# Fitting a minibinder to a Rap1a immunity protein domain

The site poses a problem of mixed chemistry. Aromatic and aliphatic side chains on the target's helices lie among acidic and polar groups, and a binder must cover the nonpolar surface without stranding polar atoms away from water. The target is a Rap1a immunity protein domain-containing protein from Leisingera sp. ANG-M7, and the binder is a 67-residue miniprotein with three helices.

Target sequence: MIAAALITACSSAAHANNLTGNDLHRMCNQHEGSDLLNSACAFWVIGAWEGMKWGAASVLFVANEGGSAAQINQDVNLILGTCAPESATWEQQTDVFAKYLADHPETRHDSARSLLLASGREAFPCGGTN

Starting binder: SVDYESMSKEELAKFMAKYLKELMKLPSGDPEADKKYFEAKMAFKYYLLKGGGEDPIAKALAEVIFN

Co-folded model of the target and the binder:
Amino acid sequence: MIAAALITACSSAAHANNLTGNDLHRMCNQHEGSDLLNSACAFWVIGAWEGMKWGAASVLFVANEGGSAAQINQDVNLILGTCAPESATWEQQTDVFAKYLADHPETRHDSARSLLLASGREAFPCGGTN
Amino acid sequence: SVDYESMSKEELAKFMAKYLKELMKLPSGDPEADKKYFEAKMAFKYYLLKGGGEDPIAKALAEVIFN
């Protein structure tokens, strides 16, 4: 209770960190024709992937001393542990996440970002390793 | 260019859904998807300004999209 209250108070500017798999399951699989919930699923998935990819890219850019940008995109996938084909549409990647949520109800209390990443690692593992 | 400010909350929601539907059919690396995502974000911004932020899901999504 005290920890939850402190997290809520501290996360007012970063409220998105409070979204769970339950929230995304509702938006992506249980929208019941609601344009808002359906739109929320797509908005969140695309924004979350872009944010995580930007985060990884920033670390790699610093680690390579601002070096080769050409290698950064490939290395981003390896850092995140997920290697979706370049031809994969946003719809396909969103469907992958929605299915993961449907198939893993026991995980839905966890952070939505953690589950998004797990879904990508499951569906699009980078070759040669697991 | 689109005058989001003149649109009703309901019109903005339909506009967001249309743009998202279009971009969802594109590869994730396509610059056209980025453009459509930006236009959908602008529509969502005005949706929130017109009272759409009452819904807890819309409020939480705004935190993700706009930091």
């Amino acid at each position: 209770m005290i920890a939850a209250a402190l997290i809520t108070a501290c996360s007012s500017a970063a409220h998105a960190n409070n979204l769970t798999g339950n929230d995304l399951h509702r938006m992506c699989n249980q929208h019941e024709g609601s344009d808002l919930l359906n739109s929320a699923c797509a908005f969140w998935v695309i924004g979350a992937w872009e944010g995580m990819k930007w985060g990884a890219a920033s670390v790699l850019f610093v680690a390579n001393e601002g070096g080769s940008a050409a290698q950064i995109n490939q290395d981003v996938n390896l850092i995140l542990g997920t290697c979706a084909p370049e031809s994969a549409t946003w719809e396909q990647q969103t469907d992958v996440f929605a299915k993961y949520l449907a198939d893993h109800p026991e995980t839905r209390h966890d952070s939505a970002r953690s589950l998004l990443l797990a879904s990508g690692r499951e569906a699009f593992p980078c070759g040669g390793t697991n | 260019s689109v005058d989001y400010e003149s649109m009703s909350k309901e019109e903005l929601a339909k506009f967001m859904a249309k743009y998202l539907k279009e971009l969802m059919k594109l590869p994730s690396g396509d610059p056209e998807a980025d453009k459509k995502y930006f236009e959908a974000k602008m529509a969502f911004k005005y949706y929130l300004l017109k009272g759409g932020g009452e819904d807890p899901i819309a409020k939480a999504l705004a935190e993700v999209i706009f930091n």

All structures and outcomes here come from computation, and none is measured by experiment. Each variant is built on the template, meaning the best design up to that point, and compared with it.

## 1. Ile65Ser

Binder Ile65, in helix 3, rests against target Phe43. The binder with Ile65Ser is predicted to be a far weaker hit than the template. Serine keeps no lasting contact with the target, and binder Tyr37 loses its hydrogen bond to the Phe43 backbone. A small polar side chain probably leaves part of the ring uncovered.

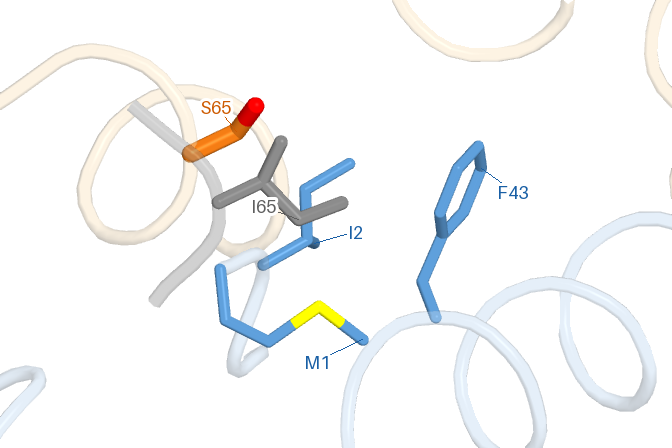
Ile65Ser with target Met1, Ile2 and Phe43, showing the old side chain in gray, the new one in orange and target residues in blue. Here and below, any dashes link polar atoms that lie close in one sampled model; the discussion ignores those that don't recur across predictions.

## 2. Ile65Tyr

An aromatic ring now replaces the isoleucine beside target Phe43. The predicted outcome for engagement of the target is a loss. Tyr65 touches target Phe43 and Gly47 and hydrogen-bonds to the Phe43 backbone. The added contacts do not pay off, which suggests that a compact, wholly nonpolar side chain fits here better.

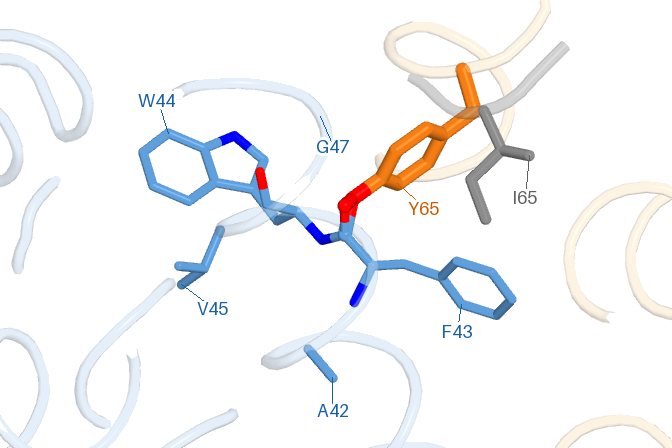
Ile65Tyr with target Ala42, Phe43, Trp44, Val45 and Gly47.

## 3. Leu23Glu

Binder Leu23, in helix 1, lies against target Trp90. The computed affinity with Leu23Glu trails that of the template by a wide margin. The variant cannot be placed reliably on the target, so its contacts are unknown. One plausible cause is the cost of pulling a carboxylate out of water into nonpolar surroundings.

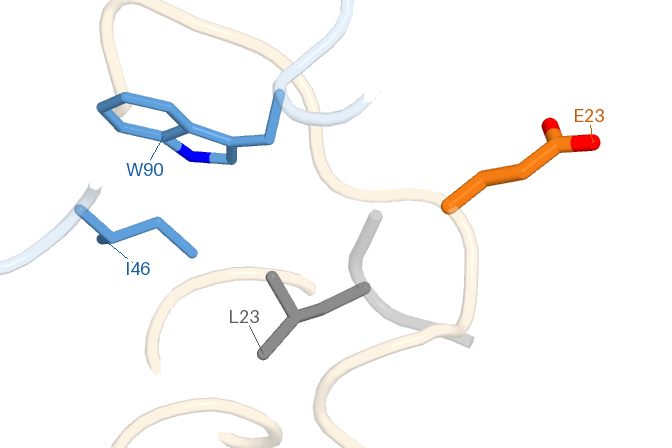
Leu23Glu, overlaid on the template's pose, with target Ile46 and Trp90.

## 4. Leu20Ala

Binder Leu20, in helix 1, contacts target Ser39 and Phe43. In this model, Leu20Ala appears to leave the binder worse at binding the target. Alanine still reaches both residues, but binder Leu23 shifts from Trp90 to Phe43, and binder Tyr37 loses its hydrogen bond to the Phe43 backbone. The methyl group probably underfills the space, and a new backbone hydrogen bond from binder Gly29 to target Glu86 does not compensate.

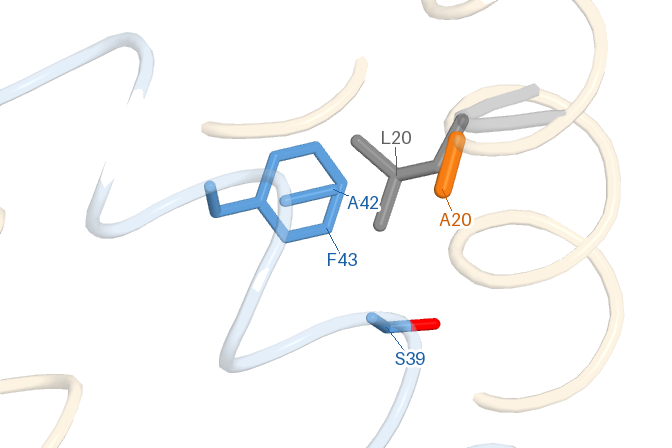
Leu20Ala with target Ser39, Ala42 and Phe43.

## 5. Ala33Val

Binder Ala33, in helix 2, only grazes target Trp90. The binder with Ala33Val is a comparable hit in the prediction, and the template stays. Valine is just as marginal a neighbor of Trp90. Elsewhere, gains such as backbone hydrogen bonds to target Glu86 may offset contacts lost by binder Leu20 and Met24.

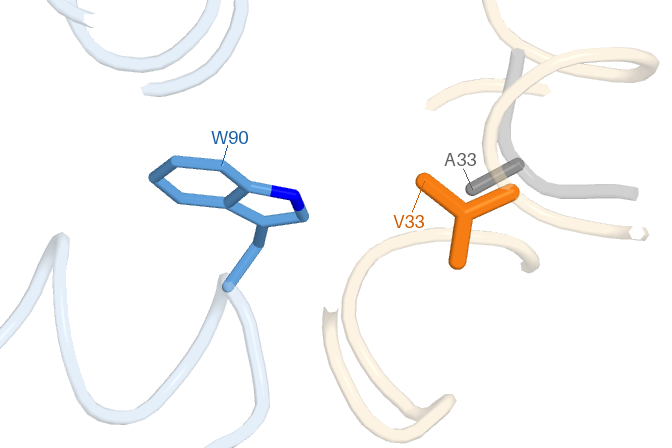
Ala33Val with target Trp90.

## 6. Leu26Ile

Binder Leu26, in the loop after helix 1, forms a backbone-to-backbone hydrogen bond with target Trp90. For engagement of the target, the modelled result of Leu26Ile is a loss. The bond survives, and binder Gly29 adds another to the backbone of target Glu86, so the contacts do not explain the result. Branching nearer the backbone may suit this loop less well.

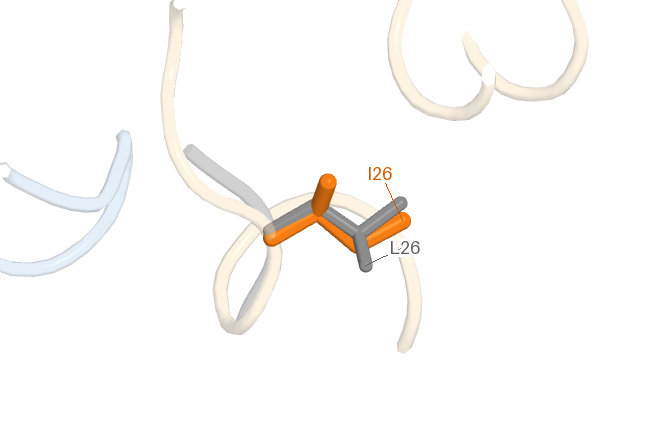
Leu26Ile, with no target residue close enough to be drawn.

## 7. Leu20Pro

Proline takes the place of the helix 1 leucine that meets target Ser39 and Phe43. The expected affinity falls far below that of the template, and no dependable binding pose emerges. Proline lacks the amide hydrogen that a helix needs, so it likely distorts helix 1 as well as removing leucine's bulk.

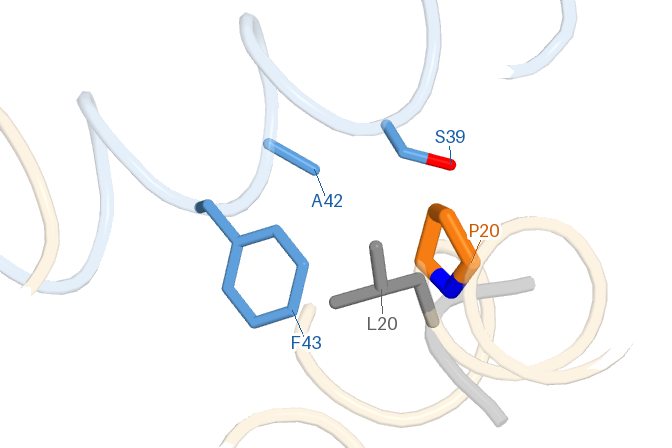
Leu20Pro, overlaid on the template's pose, with target Ser39, Ala42 and Phe43.

## 8. Tyr37Pro

Binder Tyr37, in helix 2, touches target Phe43 and Ile46 and hydrogen-bonds to the Phe43 backbone. In this model, Tyr37Pro leaves the binder much worse at binding the target. Proline holds none of these contacts. Losing the ring, losing the hydroxyl and straining the helix could all contribute, and this variant cannot separate them.

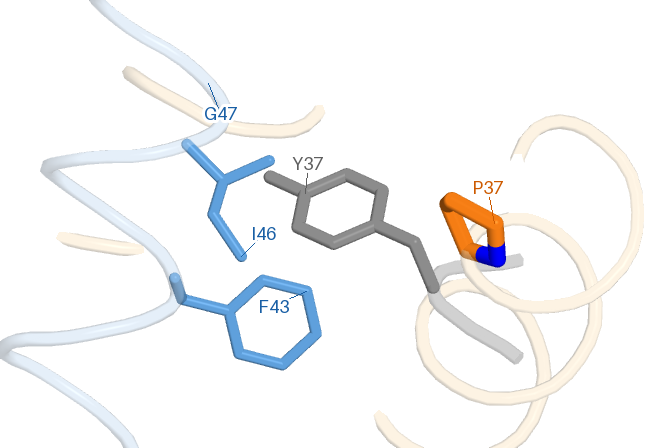
Tyr37Pro with target Phe43, Ile46 and Gly47.

## 9. Leu61Arg

Binder Leu61, in helix 3, nestles against target Ala40, Phe43 and Trp44. The binder with Leu61Arg is computed to be a much weaker hit than the template. Arginine retains only Ala40 and gives up both aromatic partners. Its charged tip finds no salt bridge and is probably ill suited to this hydrophobic patch.

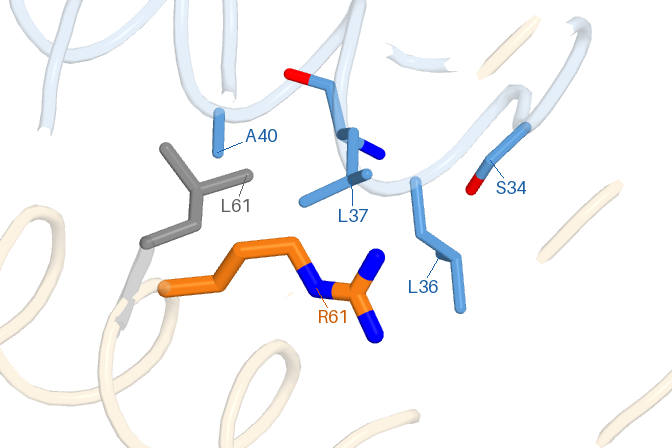
Leu61Arg, with the old binder overlaid on the new pose, near target Ser34, Leu36, Leu37 and Ala40.

## 10. Lys25Phe

Binder Lys25, at the end of helix 1, just brushes target Thr89. The predicted effect of Lys25Phe on engagement is a large loss. The variant has no trustworthy pose, and so faint an original contact does not account for that. The lysine's charge may matter near target Glu91, or an exposed ring may favor competing arrangements.

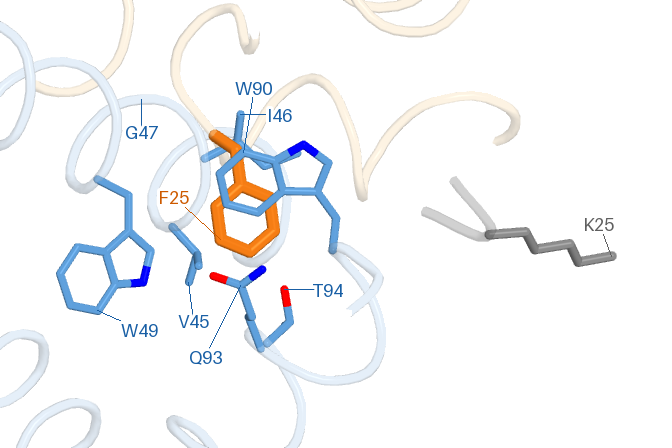
Lys25Phe, overlaid on the template's pose, with target residues including Ile46, Trp49, Trp90 and Gln93.

## 11. Ala17Phe

Binder Ala17, in helix 1, makes only glancing contact with target Ser39. The predicted affinity conferred by Ala17Phe exceeds that of the template, and this variant becomes the new template. The ring reaches target Asp35 and Leu36. It likely widens the interface by covering surface that a methyl group cannot reach, with Leu36 as a natural nonpolar partner.

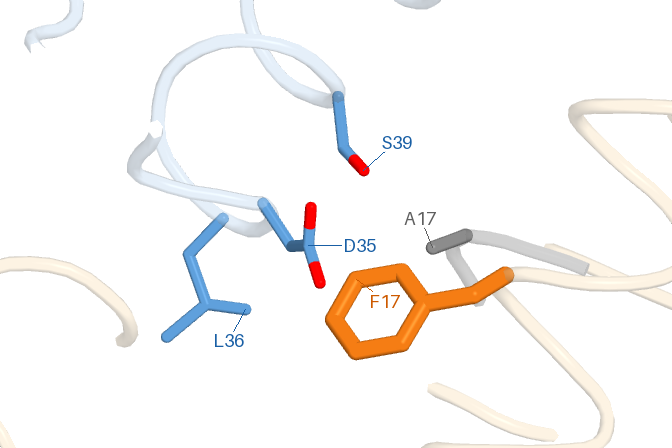
Ala17Phe with target Asp35, Leu36 and Ser39.

## 12. Met24Phe

Binder Met24, in helix 1, sits among target Ala42, Trp90, Glu91 and Thr94, with a backbone-to-backbone hydrogen bond to Glu91. In this model, Met24Phe appears to make binding worse. Phenylalanine keeps all these partners and binder Lys25 gains contact with Glu91, so the contacts offer no explanation. Flexible methionine may follow the pocket's shape better than a rigid ring.

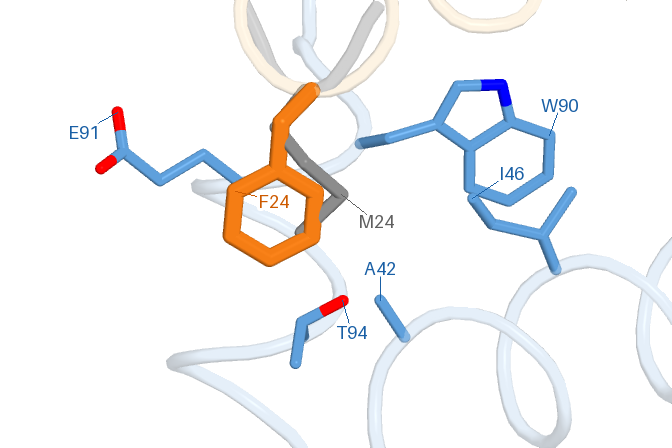
Met24Phe with target Ala42, Ile46, Trp90, Glu91 and Thr94.

## 13. Ile65Asn

An amide of similar size replaces the helix 3 isoleucine that leans on target Phe43. The binder with Ile65Asn is expected to be a weaker hit than the template. Asparagine makes no persistent target contact, and the template's salt bridge between binder Lys25 and target Glu91 disappears. Together with serine and tyrosine, this points to a preference for aliphatic character at position 65.

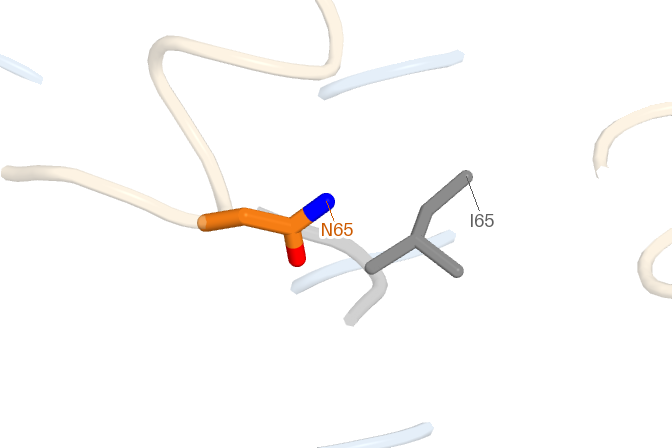
Ile65Asn, with the old binder overlaid on the new pose and no target residue close enough to be drawn.

## 14. Leu20Phe

In the current template, binder Leu20 touches target Ser39, Ala42 and Phe43. The computed outcome of Leu20Phe for engagement is a loss. The ring meets the same residues, and binder Ile57 gains contact with target Leu37, so no missing interaction explains it. Since alanine and proline also fare worse, the position seems to need leucine's size and shape in a regular helix.

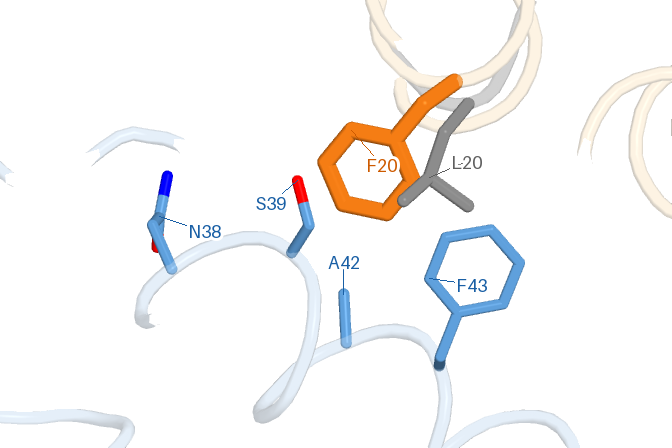
Leu20Phe with target Asn38, Ser39, Ala42 and Phe43.

## 15. Ala33Gly

This mutation removes the binder methyl group that skims target Trp90. The modelled affinity roughly equals that of the template, which is retained. Glycine has no stable target contact, while binder Leu23 picks up target Ile46 and binder Ile57 picks up target Leu37. With valine also neutral, the side chain at position 33 probably contributes little.

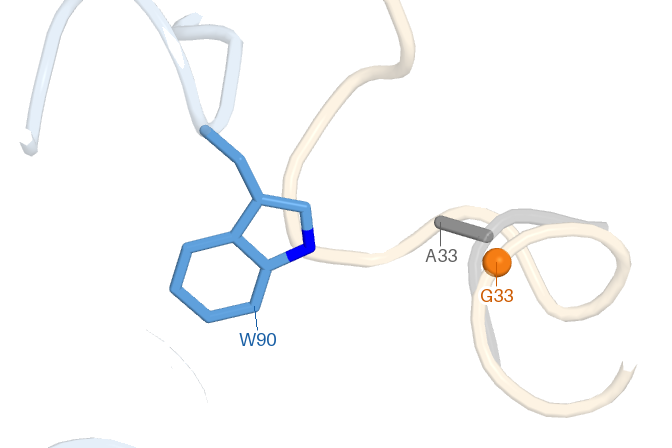
Ala33Gly with target Trp90.

## 16. Ser28Pro

Binder Ser28, in the loop after helix 1, touches target Trp90 and hydrogen-bonds to Gln93 and, through its backbone, to the backbone of Ala88. In this model, Ser28Pro appears to leave the binder better at binding the target, and it joins Ala17Phe in the template.

Proline gives up both hydrogen bonds but stays against Trp90. Binder Leu23 loses Trp90, binder Ile57 gains target Leu37, and binder Asp34 no longer sits near the like charge of target Glu50. A stiffer loop, a nonpolar ring against the indole and reduced repulsion may each help.

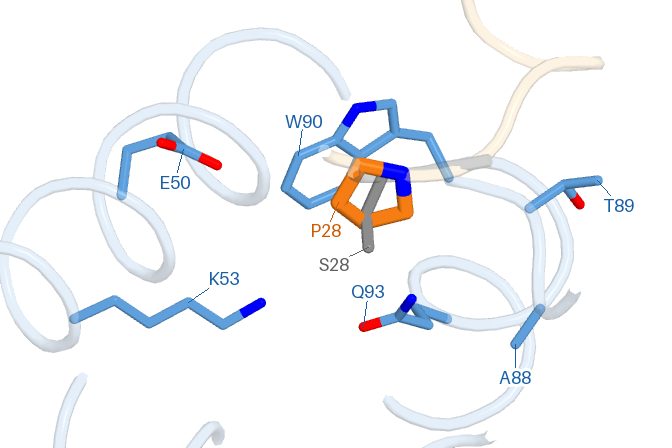
Ser28Pro with target Glu50, Lys53, Ala88, Thr89, Trp90 and Gln93.

## 17. Pro56Leu

Binder Pro56, at the start of helix 3, has no consistent contact with the target. The binder with Pro56Leu is predicted to be a weaker hit than the template. Leucine reaches target Asp23, Arg26 and Met27, but the pose shifts. Binder Lys41 and Ile65 lose Phe43 and binder Leu61 loses Ser39, while binder Phe44 gains Phe43 and binder Tyr47 gains Leu36. The new contacts seem to come at the expense of a better original fit.

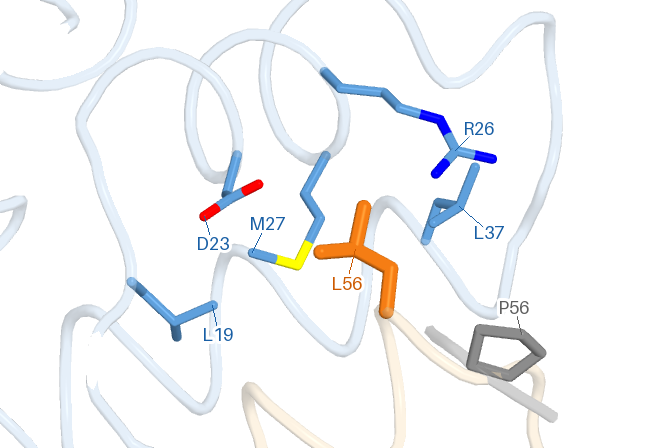
Pro56Leu, with the old binder overlaid on the new pose, near target Leu19, Asp23, Arg26, Met27 and Leu37.

## 18. Ile57Asp

Binder Ile57, early in helix 3, lies against target Leu36 and Leu37. The predicted outcome of Ile57Asp for engagement is an improvement, and the mutation is kept. Aspartate retains both leucine contacts and adds a hydrogen bond to target Ser34, while binder Leu61 gains contact with Phe43. The carboxylate probably works because it has a polar partner here, and a negative charge also tends to stabilize the first turn of a helix.

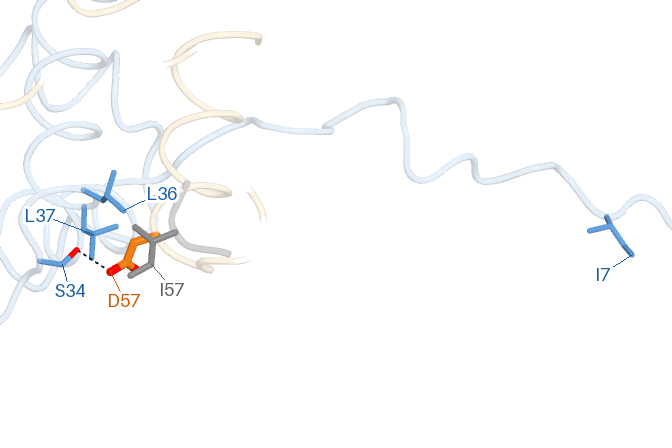
Ile57Asp with target Ile7, Ser34, Leu36 and Leu37.

## The resulting design

The best design is Ala17Phe+Ser28Pro+Ile57Asp. It is predicted to bind far better than the starting binder, with a confidently modelled interface.

Final binder: SVDYESMSKEELAKFMFKYLKELMKLPPGDPEADKKYFEAKMAFKYYLLKGGGEDPDAKALAEVIFN

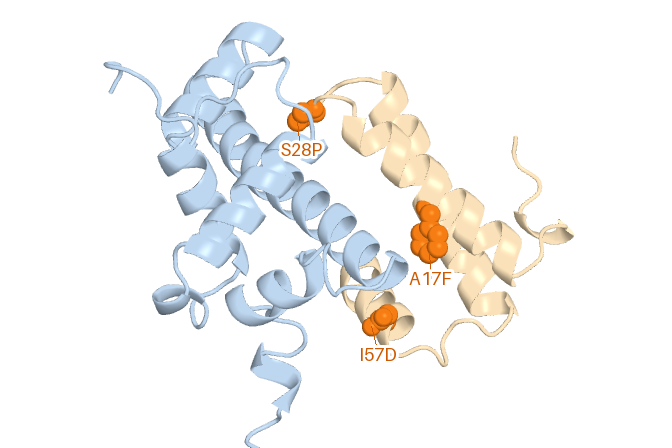
The final complex, with the target in pale blue, the binder in pale orange and the side chains at Phe17, Pro28 and Asp57 as orange spheres.

## What this target wants from a binder

The predictions favor a close, largely nonpolar wrap around target Phe43, supplied by binder Met16, Leu20, Tyr37, Lys41, Leu61, Val64 and Ile65. Where tested, leucine is preferred at 20 and 61, tyrosine at 37 and isoleucine at 65.

Around target Trp90 and Glu91, they favor flexible Met24, Lys25 with its salt bridge, and a loop that offers a backbone hydrogen bond at Leu26 and a proline at 28. Near target Leu36, they favor an aromatic ring at binder position 17 and an aspartate at 57 that can bond to target Ser34. Position 33 tolerates glycine, alanine or valine.

The predictions disfavor proline within the helices at 20 or 37, glutamate at 23, arginine at 61 and polar groups at 65. They also disfavor phenylalanine at 20, 24 or 25, isoleucine at 26 and leucine in place of Pro56. Added bulk is favored where it covers new surface and leaves the existing fit intact.